Scientist: The target is BolA protein from Pseudomonadota, or possibly one domain of it: MGMKDAIAAKLTAGLSPTHLSVTDESDRHIGHSGWREGGETHFRVDITSPAFAGKSRIERHRMVNALLAEEFARGMHALAVTARAPGE

The starting binder is a nanobody: QLQLQESGPGLVKPSETLSLTCTVSGGSINDEDYQWSWIRQPPGKGLEWIGHILFGEFTVYNPSLKNRVTISVDTSKNQFSLKLSSVTAADTAVYYCARTDLKLALEDSRGQGTLVTVSS

The two are predicted to dock like this:
């Protein structure tokens, strides 16, 4: 399972999102630190989940990061998160 | 301009605790737009993510190191630290601290690195 699909599976299972977009942005960082051949090092997540209702931005980032520790260990170098509750 | 500097002992005995500090200047460790990480590169190998801290309080660790690693923050000194317990020769590496811009998904600064050798 590629990194993009693994991220999507972990977030779907953990947060039951109503919208999820996972983008591999590694090509924008070729030659920058953290980069590796083959991509899959820099990701953007846009996620809407009822689990975020009433949660601060900090708590939402915590929830996402906690689910993806294995992906960081596998080589995800950087992650940008936009997290919304439904209706935001 | 932001600078990151690793400091700590370059030689650690097996079974002891590796302890490093990253001193941040030109920016604030408490800035919620940034993530602060420890990474390492064993000789002849690729980079390995050790863990990171968000918002001065929330840590995420590499599952293979989880039982041995602690990352902490000293906001009064604008520093964050790494402790890795029960070290072996496998923990010999160049250790780096780094900052990641959470909006851009970009590591935008890394320290020069410090070699830590685990040896009798």
């Amino acid at each position: 399972m590629g990194m993009k699909d693994a991220i999507a599976a972990k977030l779907t299972a953990g947060l039951s999102p109503t919208h999820l977009s996972v983008t591999d942005e590694s090509d924008r960082h070729i030659g920058h630190s953290g980069w590796r051949e083959g991509g899959e090092t820099h990701f953007r997540v846009d996620i809407t989940s009822p689990a975020f209702a009433g949660k601060s931005r900090i708590e939402r980032h915590r929830m996402v990061n906690a689910l993806l520790a294995e992906e960081f260990a596998r080589g995800m170098h950087a992650l940008a998160v936009t997290a919304r509750a439904p209706g935001e | 301009q932001l600078q990151l500097q690793e400091s700590g002992p370059g030689l650690v005995k097996p079974s002891e605790t590796l302890s490093l500090t990253c001193t941040v200047s030109g920016g604030s460790i408490n800035d919620e737009d940034y993530q602060w990480s420890w990474i390492r590169q064993p000789p002849g190998k690729g980079l390995e993510w050790i863990g990171h801290i968000l918002f001065g309080e929330f840590t995420v660790y590499n599952p293979s190191l989880k039982n041995r690693v602690t990352i902490s923050v000293d906001t009064s000194k604008n520093q964050f630290s790494l402790k890795l317990s029960s070290v072996t020769a496998a923990d010999t590496a160049v250790y780096y601290c780094a900052r990641t811009d959470l909006k851009l998904a970009l590591e935008d600064s890394r320290g020069q690195g410090t070699l830590v050798t685990v040896s009798s």

Where does it sit?

Colleague: Its CDR2 and nearby framework cover a helical face of BolA, from Ile58 to Ala73. Acidic CDR1 residues meet BolA's Arg57, while CDR3 reaches the target strands around Arg44 and Ala78 and extends to His29. Numbering is sequential along each chain and follows no antibody scheme. All structures and binding outcomes here are computed predictions, not measurements.

Scientist: How does the candidate L54A+F55V+F58N+A105D, in CDR2 and CDR3, fare?

Colleague: It ranks far worse than the start, which remains our reference, the best design so far. It shrinks three hydrophobic side chains covering BolA's Ile58, His61, Arg62 and Asn65, and puts a charge where alanine meets the target's Ala78, Leu79 and Ala80. Either could hurt, but no reliable pose emerges to tell us.

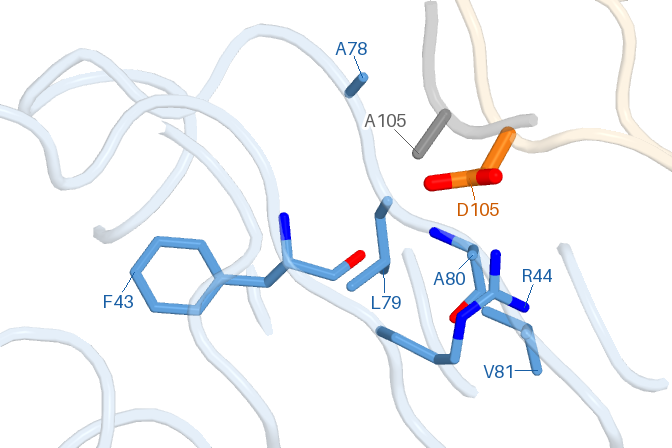
A105D near target Arg44 and Ala78 to Val81, with the old side chain gray, the new one orange and target residues blue. Here and below, any dashes link polar atoms that lie close in one sampled model; a bond that most other predictions lack is treated as absent in the text.

Scientist: What about Q35D+T100N+L104E+L106S, in CDR1 and CDR3?

Colleague: It ranks about level, so the reference stays. Packing loosens against BolA's Ala78 and His29, while binder positions 35 and 104 have little contact before or after. These contacts may be modest contributors, or the effects may cancel.

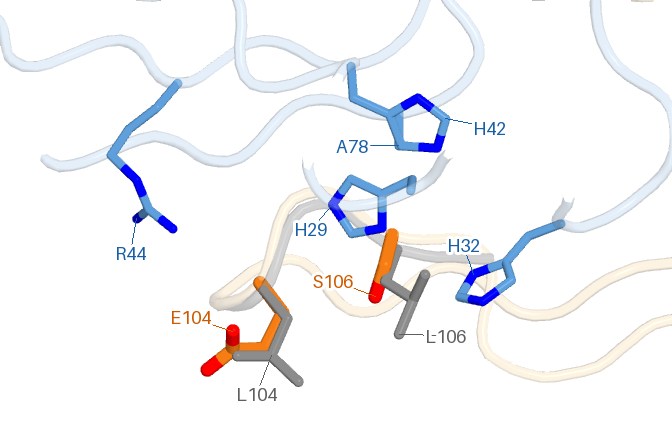
L106S and L104E with target His29, His32, His42, Arg44 and Ala78.

Scientist: And D33K+V60I+K103I, one change in each CDR?

Colleague: That ranks better and becomes the reference. Binder Ile60 lies against BolA's Asn65 and Ala69, as valine does, perhaps filling the space better with its extra carbon. Position 103 keeps its backbone hydrogen bond to target Arg44, while position 33 loses its salt bridge to target Arg57. The contacts don't clearly explain the gain.

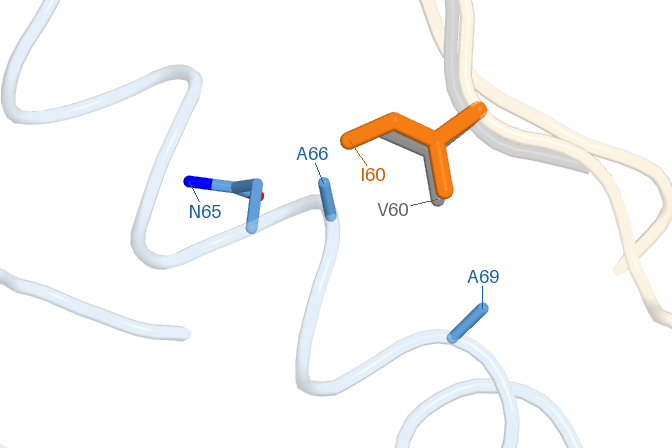
V60I with target Asn65, Ala66 and Ala69.

Scientist: What does A105V do in CDR3?

Colleague: It scores below the reference. Alanine touches BolA's Ala78 and Ala80; valine adds His42, Leu79 and a backbone hydrogen bond to His29. Elsewhere, binder Asn62 leaves target Ala73. The branched side chain may disturb how this design sits, despite its extra contacts.

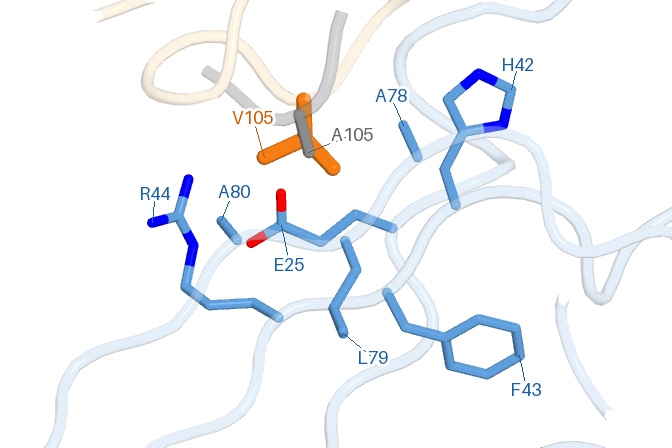
A105V with target Glu25, His42, Arg44 and Ala78 to Ala80.

Scientist: How about Y61N in CDR2?

Colleague: It ranks worse. Either residue only grazes BolA's Ala69, but binder Ala105 loses its packing against target Ala78. Any effect is probably indirect, perhaps through tyrosine supporting the nanobody's own structure.

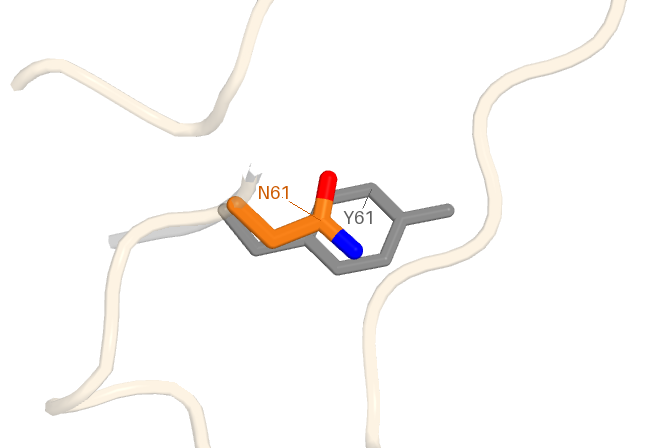
Y61N, with no target residue near enough to draw.

Scientist: And F58W, in the same loop?

Colleague: The change is predicted to be damaging. Both rings rest against BolA's Arg62, so the contacts offer no explanation. The bulkier indole may fit this helical surface less well.

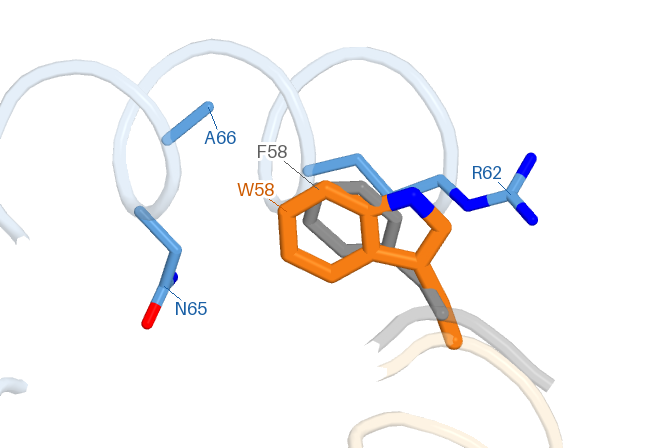
F58W with target Arg62, Asn65 and Ala66.

Scientist: What happens with I60Q+L102V+I103W+E107H, across CDR2 and CDR3?

Colleague: It scores far below the reference. Binder Gln60 hydrogen-bonds to BolA's Asn65, Val102 pairs with the backbone of target Val81, and Trp103 lies against target Arg57 and His61. However, replacing binder Glu107 removes hydrogen bonds to BolA's Ser33 and His77. That loss, or the cost of burying a polar glutamine, may outweigh the additions.

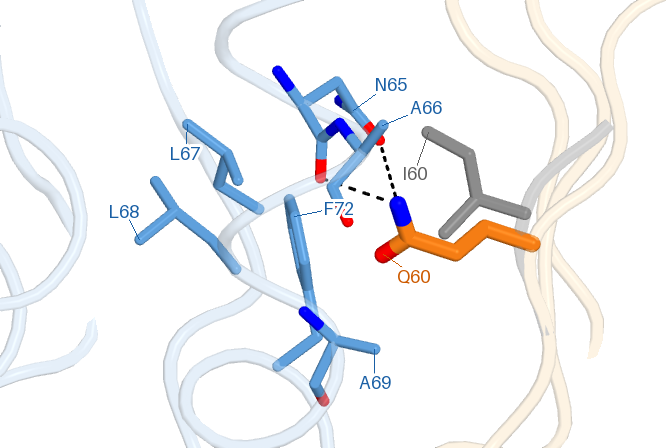
I60Q with target Asn65 to Ala69 and Phe72.

Scientist: And I60S+I103Y+E107N?

Colleague: This also ranks far worse. Binder Tyr103 gains a hydrogen bond to BolA's Arg57 and contact with its His61, but the small Ser60 scarcely reaches target Asn65 and Ala69, and Asn107 finds no lasting partner. Both candidates make position 60 polar, make 103 aromatic and remove Glu107 from the binder, so those causes can't be separated.

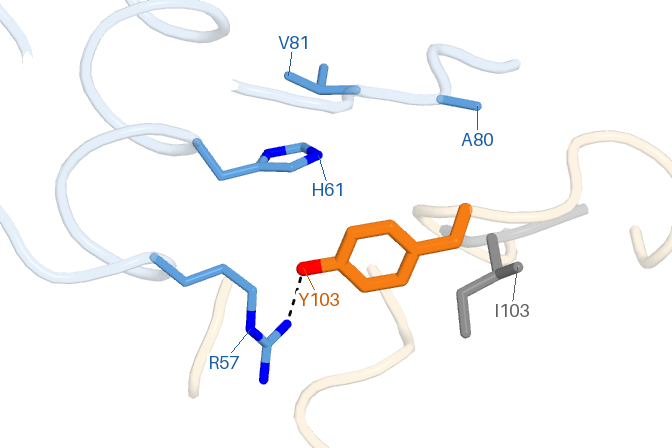
I103Y with target Arg57, His61, Ala80 and Val81.

Scientist: What of H52F+L54H+T100W+L104W, in CDR2 and CDR3?

Colleague: It is predicted to be severely damaging. Binder Phe52 keeps contact with BolA's Phe72 but cannot make histidine's hydrogen bond to Asn65. Binder His54 turns to target Arg62, Trp100 covers target Phe72, His77 and Ala78, and Trp104 has no steady partner. The nanobody shifts, possibly to accommodate the bulk, losing its Phe55 packing and Glu32 salt bridge.

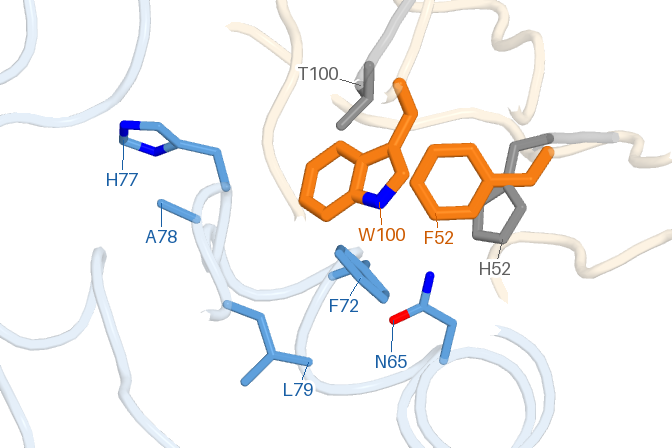
T100W and H52F, with the old binder overlaid on the new pose, near target Asn65, Phe72, His77 and Ala78.

Scientist: How does F55I+F58D+I60Y do, all within CDR2?

Colleague: It ranks far worse, and the binder can't be placed with confidence. The changes remove the rings covering BolA's Ile58, His61 and Arg62 and put a large one where isoleucine fits against Asn65 and Ala69. That plausibly spoils the match to the helix.

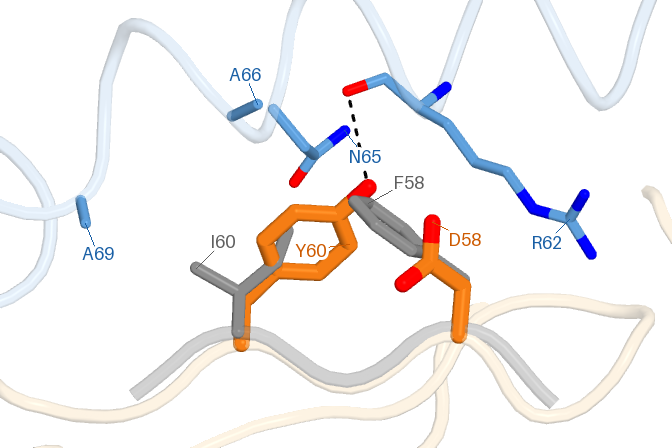
I60Y and F58D with target Arg62, Asn65, Ala66 and Ala69.

Scientist: And L54R+F58D+I103V?

Colleague: It scores far below the reference, again without a dependable pose. Charges replace the leucine against BolA's Asn65 and the phenylalanine against its Arg62. Aspartate might seem a natural partner for arginine, but arginine also offers a long, partly flat packing surface, which a ring may suit better.

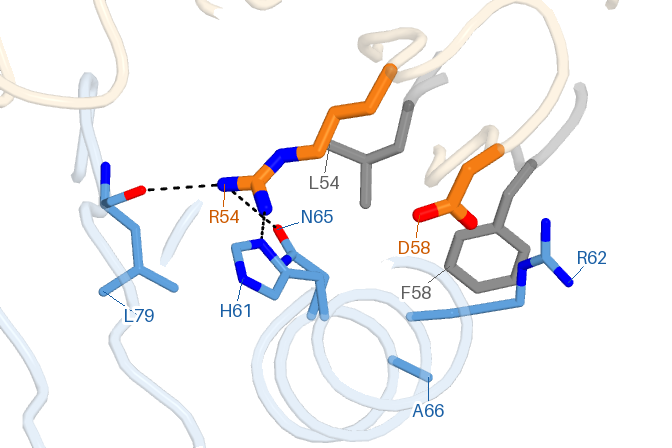
L54R and F58D with target His61, Arg62, Asn65, Ala66 and Leu79.

Scientist: What about K33D+Q35Y+T100N+I103E, in CDR1 and CDR3?

Colleague: It scores above the reference and replaces it. Restoring binder Asp33 restores the salt bridge to BolA's Arg57. Binder Tyr35 and Asn100 turn glancing contacts into hydrogen bonds with the target backbone, at Leu79 and His77 respectively. Glu103 retains the backbone bond to target Arg44, and binder Leu102 now pairs backbones with target Val81. Satisfying this strand's polar groups may help, though no single change can be credited.

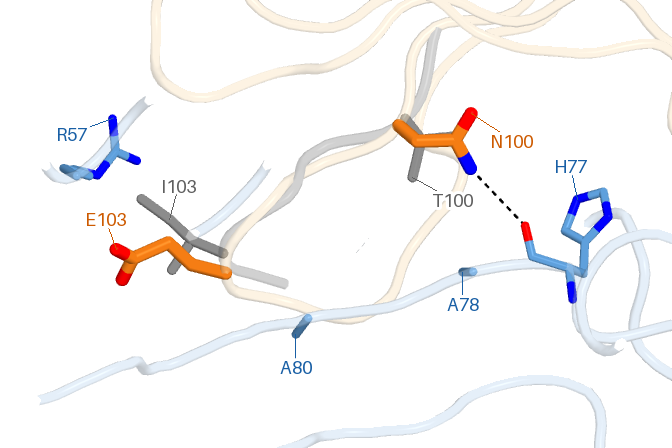
I103E and T100N with target Arg57, His77, Ala78 and Ala80.

Scientist: And L106T in CDR3?

Colleague: It is predicted to be tolerated, with no gain, so the reference keeps leucine. Packing against BolA's His29 gives way to light touches there and at His32, His42 and Ala78, suggesting that this leucine contributes little.

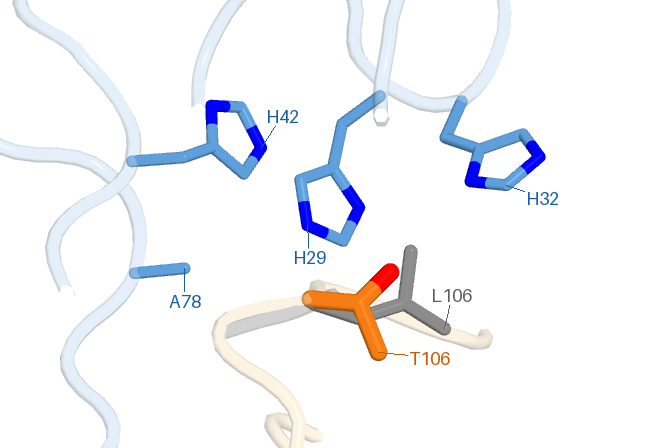
L106T with target His29, His32, His42 and Ala78.

Scientist: How does Y35Q+E103Q+L104E+E107S compare?

Colleague: It ranks worse. Binder Gln35 loses the bond to BolA's Leu79 backbone, and Ser107 loses those to target Ser33 and His77. Gln103 bonds to target His61 instead of Arg44. Glu104 gains a salt bridge with that arginine but also approaches BolA's Glu25, where repulsion may offset the attraction.

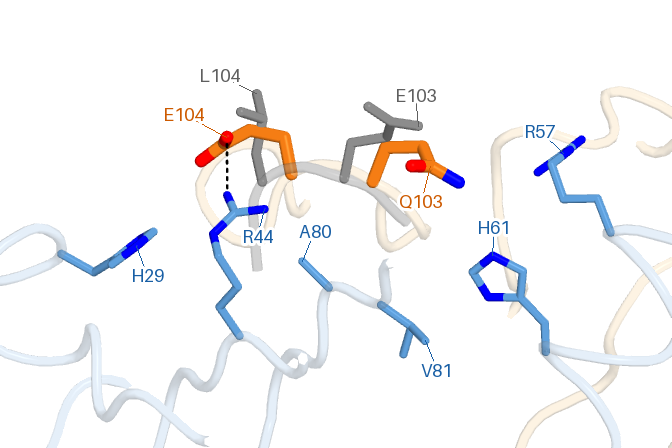
E103Q and L104E with target His29, Arg44, Arg57 and His61.

Scientist: What does A105V do on the current reference?

Colleague: Here it is predicted to be advantageous, and it is carried forward. Alanine touches BolA's His42 and Ala78, whereas valine nestles among Glu25, His29, His42 and Arg44, keeping the backbone bond to His29. Binder Ile39 gains contact with target Trp35, and Leu54 and Glu103 with target His61, although some contacts go, including the binder's Asn100 hydrogen bond. The same change ranks worse in the earlier background, so the intervening changes probably position CDR3 to accept it.

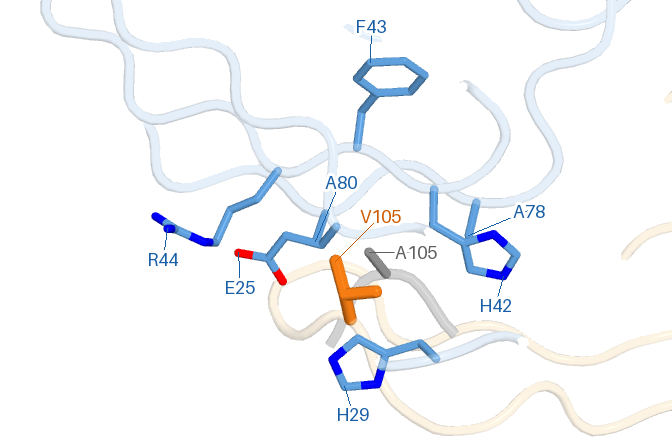
A105V with target Glu25, His29, His42, Arg44 and Ala78.

Scientist: And I60V+V105A+L106S+E107S?

Colleague: That scores below the reference. All four side chains shrink. Binder Ala105 only brushes the patch valine fills, Val60 no longer reaches BolA's Ala66, and Ser107 loses contact with target His32. Position 106 is marginal either way. Reduced packing is a likely cause.

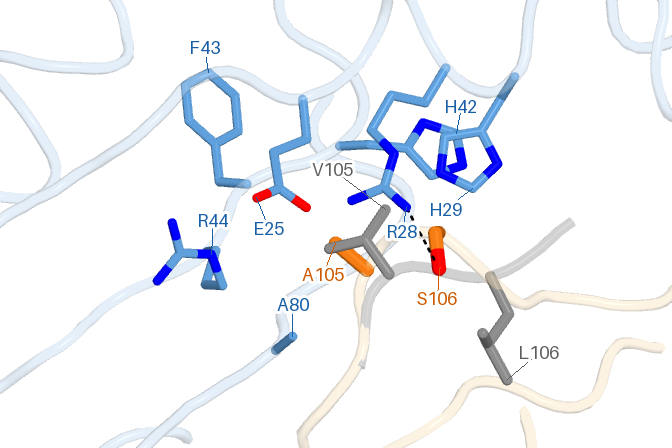
V105A and L106S with target Glu25, Arg28, His29, His42 and Arg44.

Scientist: What about F55V+F58Y+N100Q, in CDR2 and CDR3?

Colleague: It ranks far worse. Binder Val55 loses the ring's contacts with BolA's Ile58 and His61. Tyr58 stays on target Arg62 but trades Ile58 for His61, while Gln100 settles against target Ala78. Binder Glu32 and Trp49 lose contacts too. Removing Phe55 is a plausible cause, though it isn't tested alone.

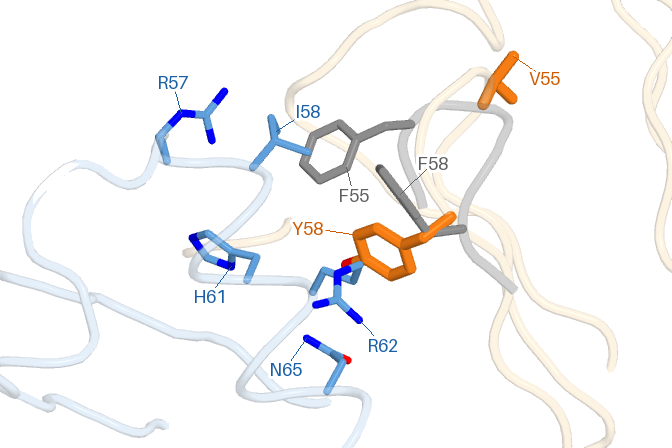
F58Y and F55V with target Arg57, Ile58, His61, Arg62 and Asn65.

Scientist: And I60V by itself?

Colleague: It ranks about the same, and the reference keeps isoleucine. Valine gives up BolA's Ala66 but still covers Asn65 and Ala69, which appears sufficient. That points toward the CDR3 changes as the trouble in I60V+V105A+L106S+E107S.

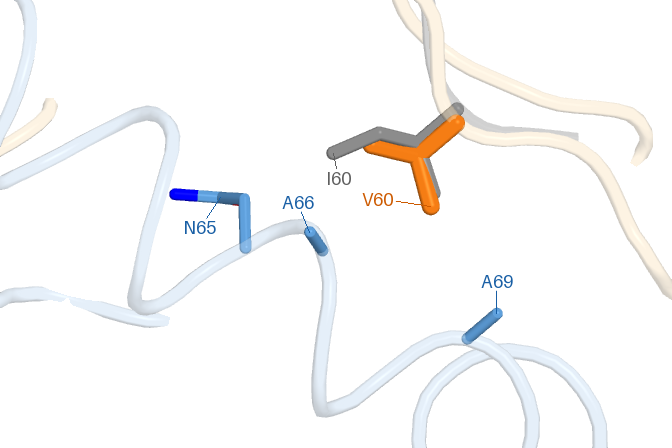
I60V with target Asn65, Ala66 and Ala69.

Scientist: Which design comes out best overall?

Colleague: The one carrying Q35Y+V60I+T100N+K103E+A105V relative to the start. It ranks far better than the start and has a confidently predicted interface: QLQLQESGPGLVKPSETLSLTCTVSGGSINDEDYYWSWIRQPPGKGLEWIGHILFGEFTIYNPSLKNRVTISVDTSKNQFSLKLSSVTAADTAVYYCARNDLELVLEDSRGQGTLVTVSS

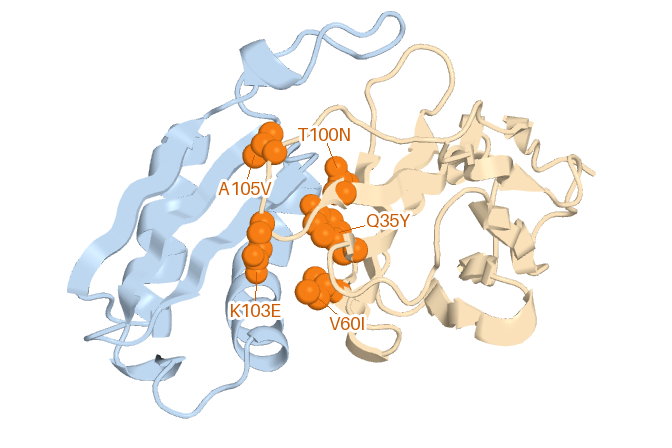
The final complex, with the target pale blue, the binder pale orange and side chains that differ from the start as orange spheres.

Scientist: So what does this target want from a binder?

Colleague: The predictions favor a hydrophobic cover for BolA's helical face: binder Leu54, Phe55 and Phe58 over target Ile58 to Asn65, isoleucine or valine at 60, and Trp49 against target Phe72, with His52 hydrogen-bonding to target Asn65. They favor acidic binder residues at 33 and 103, both paired with BolA's Arg57 in the final model, and hydrogen bonds to the target strand from Tyr35 and the Leu102 backbone. Valine suits binder position 105, but only in the right surroundings, while 106 accepts threonine.

They disfavor tryptophan at binder position 58 and asparagine at 61. Candidates that strip CDR2 of its phenylalanines, put a polar residue at 60 or a large aromatic at 103, or replace Glu107 also rank worse, though those changes always come with others. Extra contacts seem worth little when they displace the existing ones.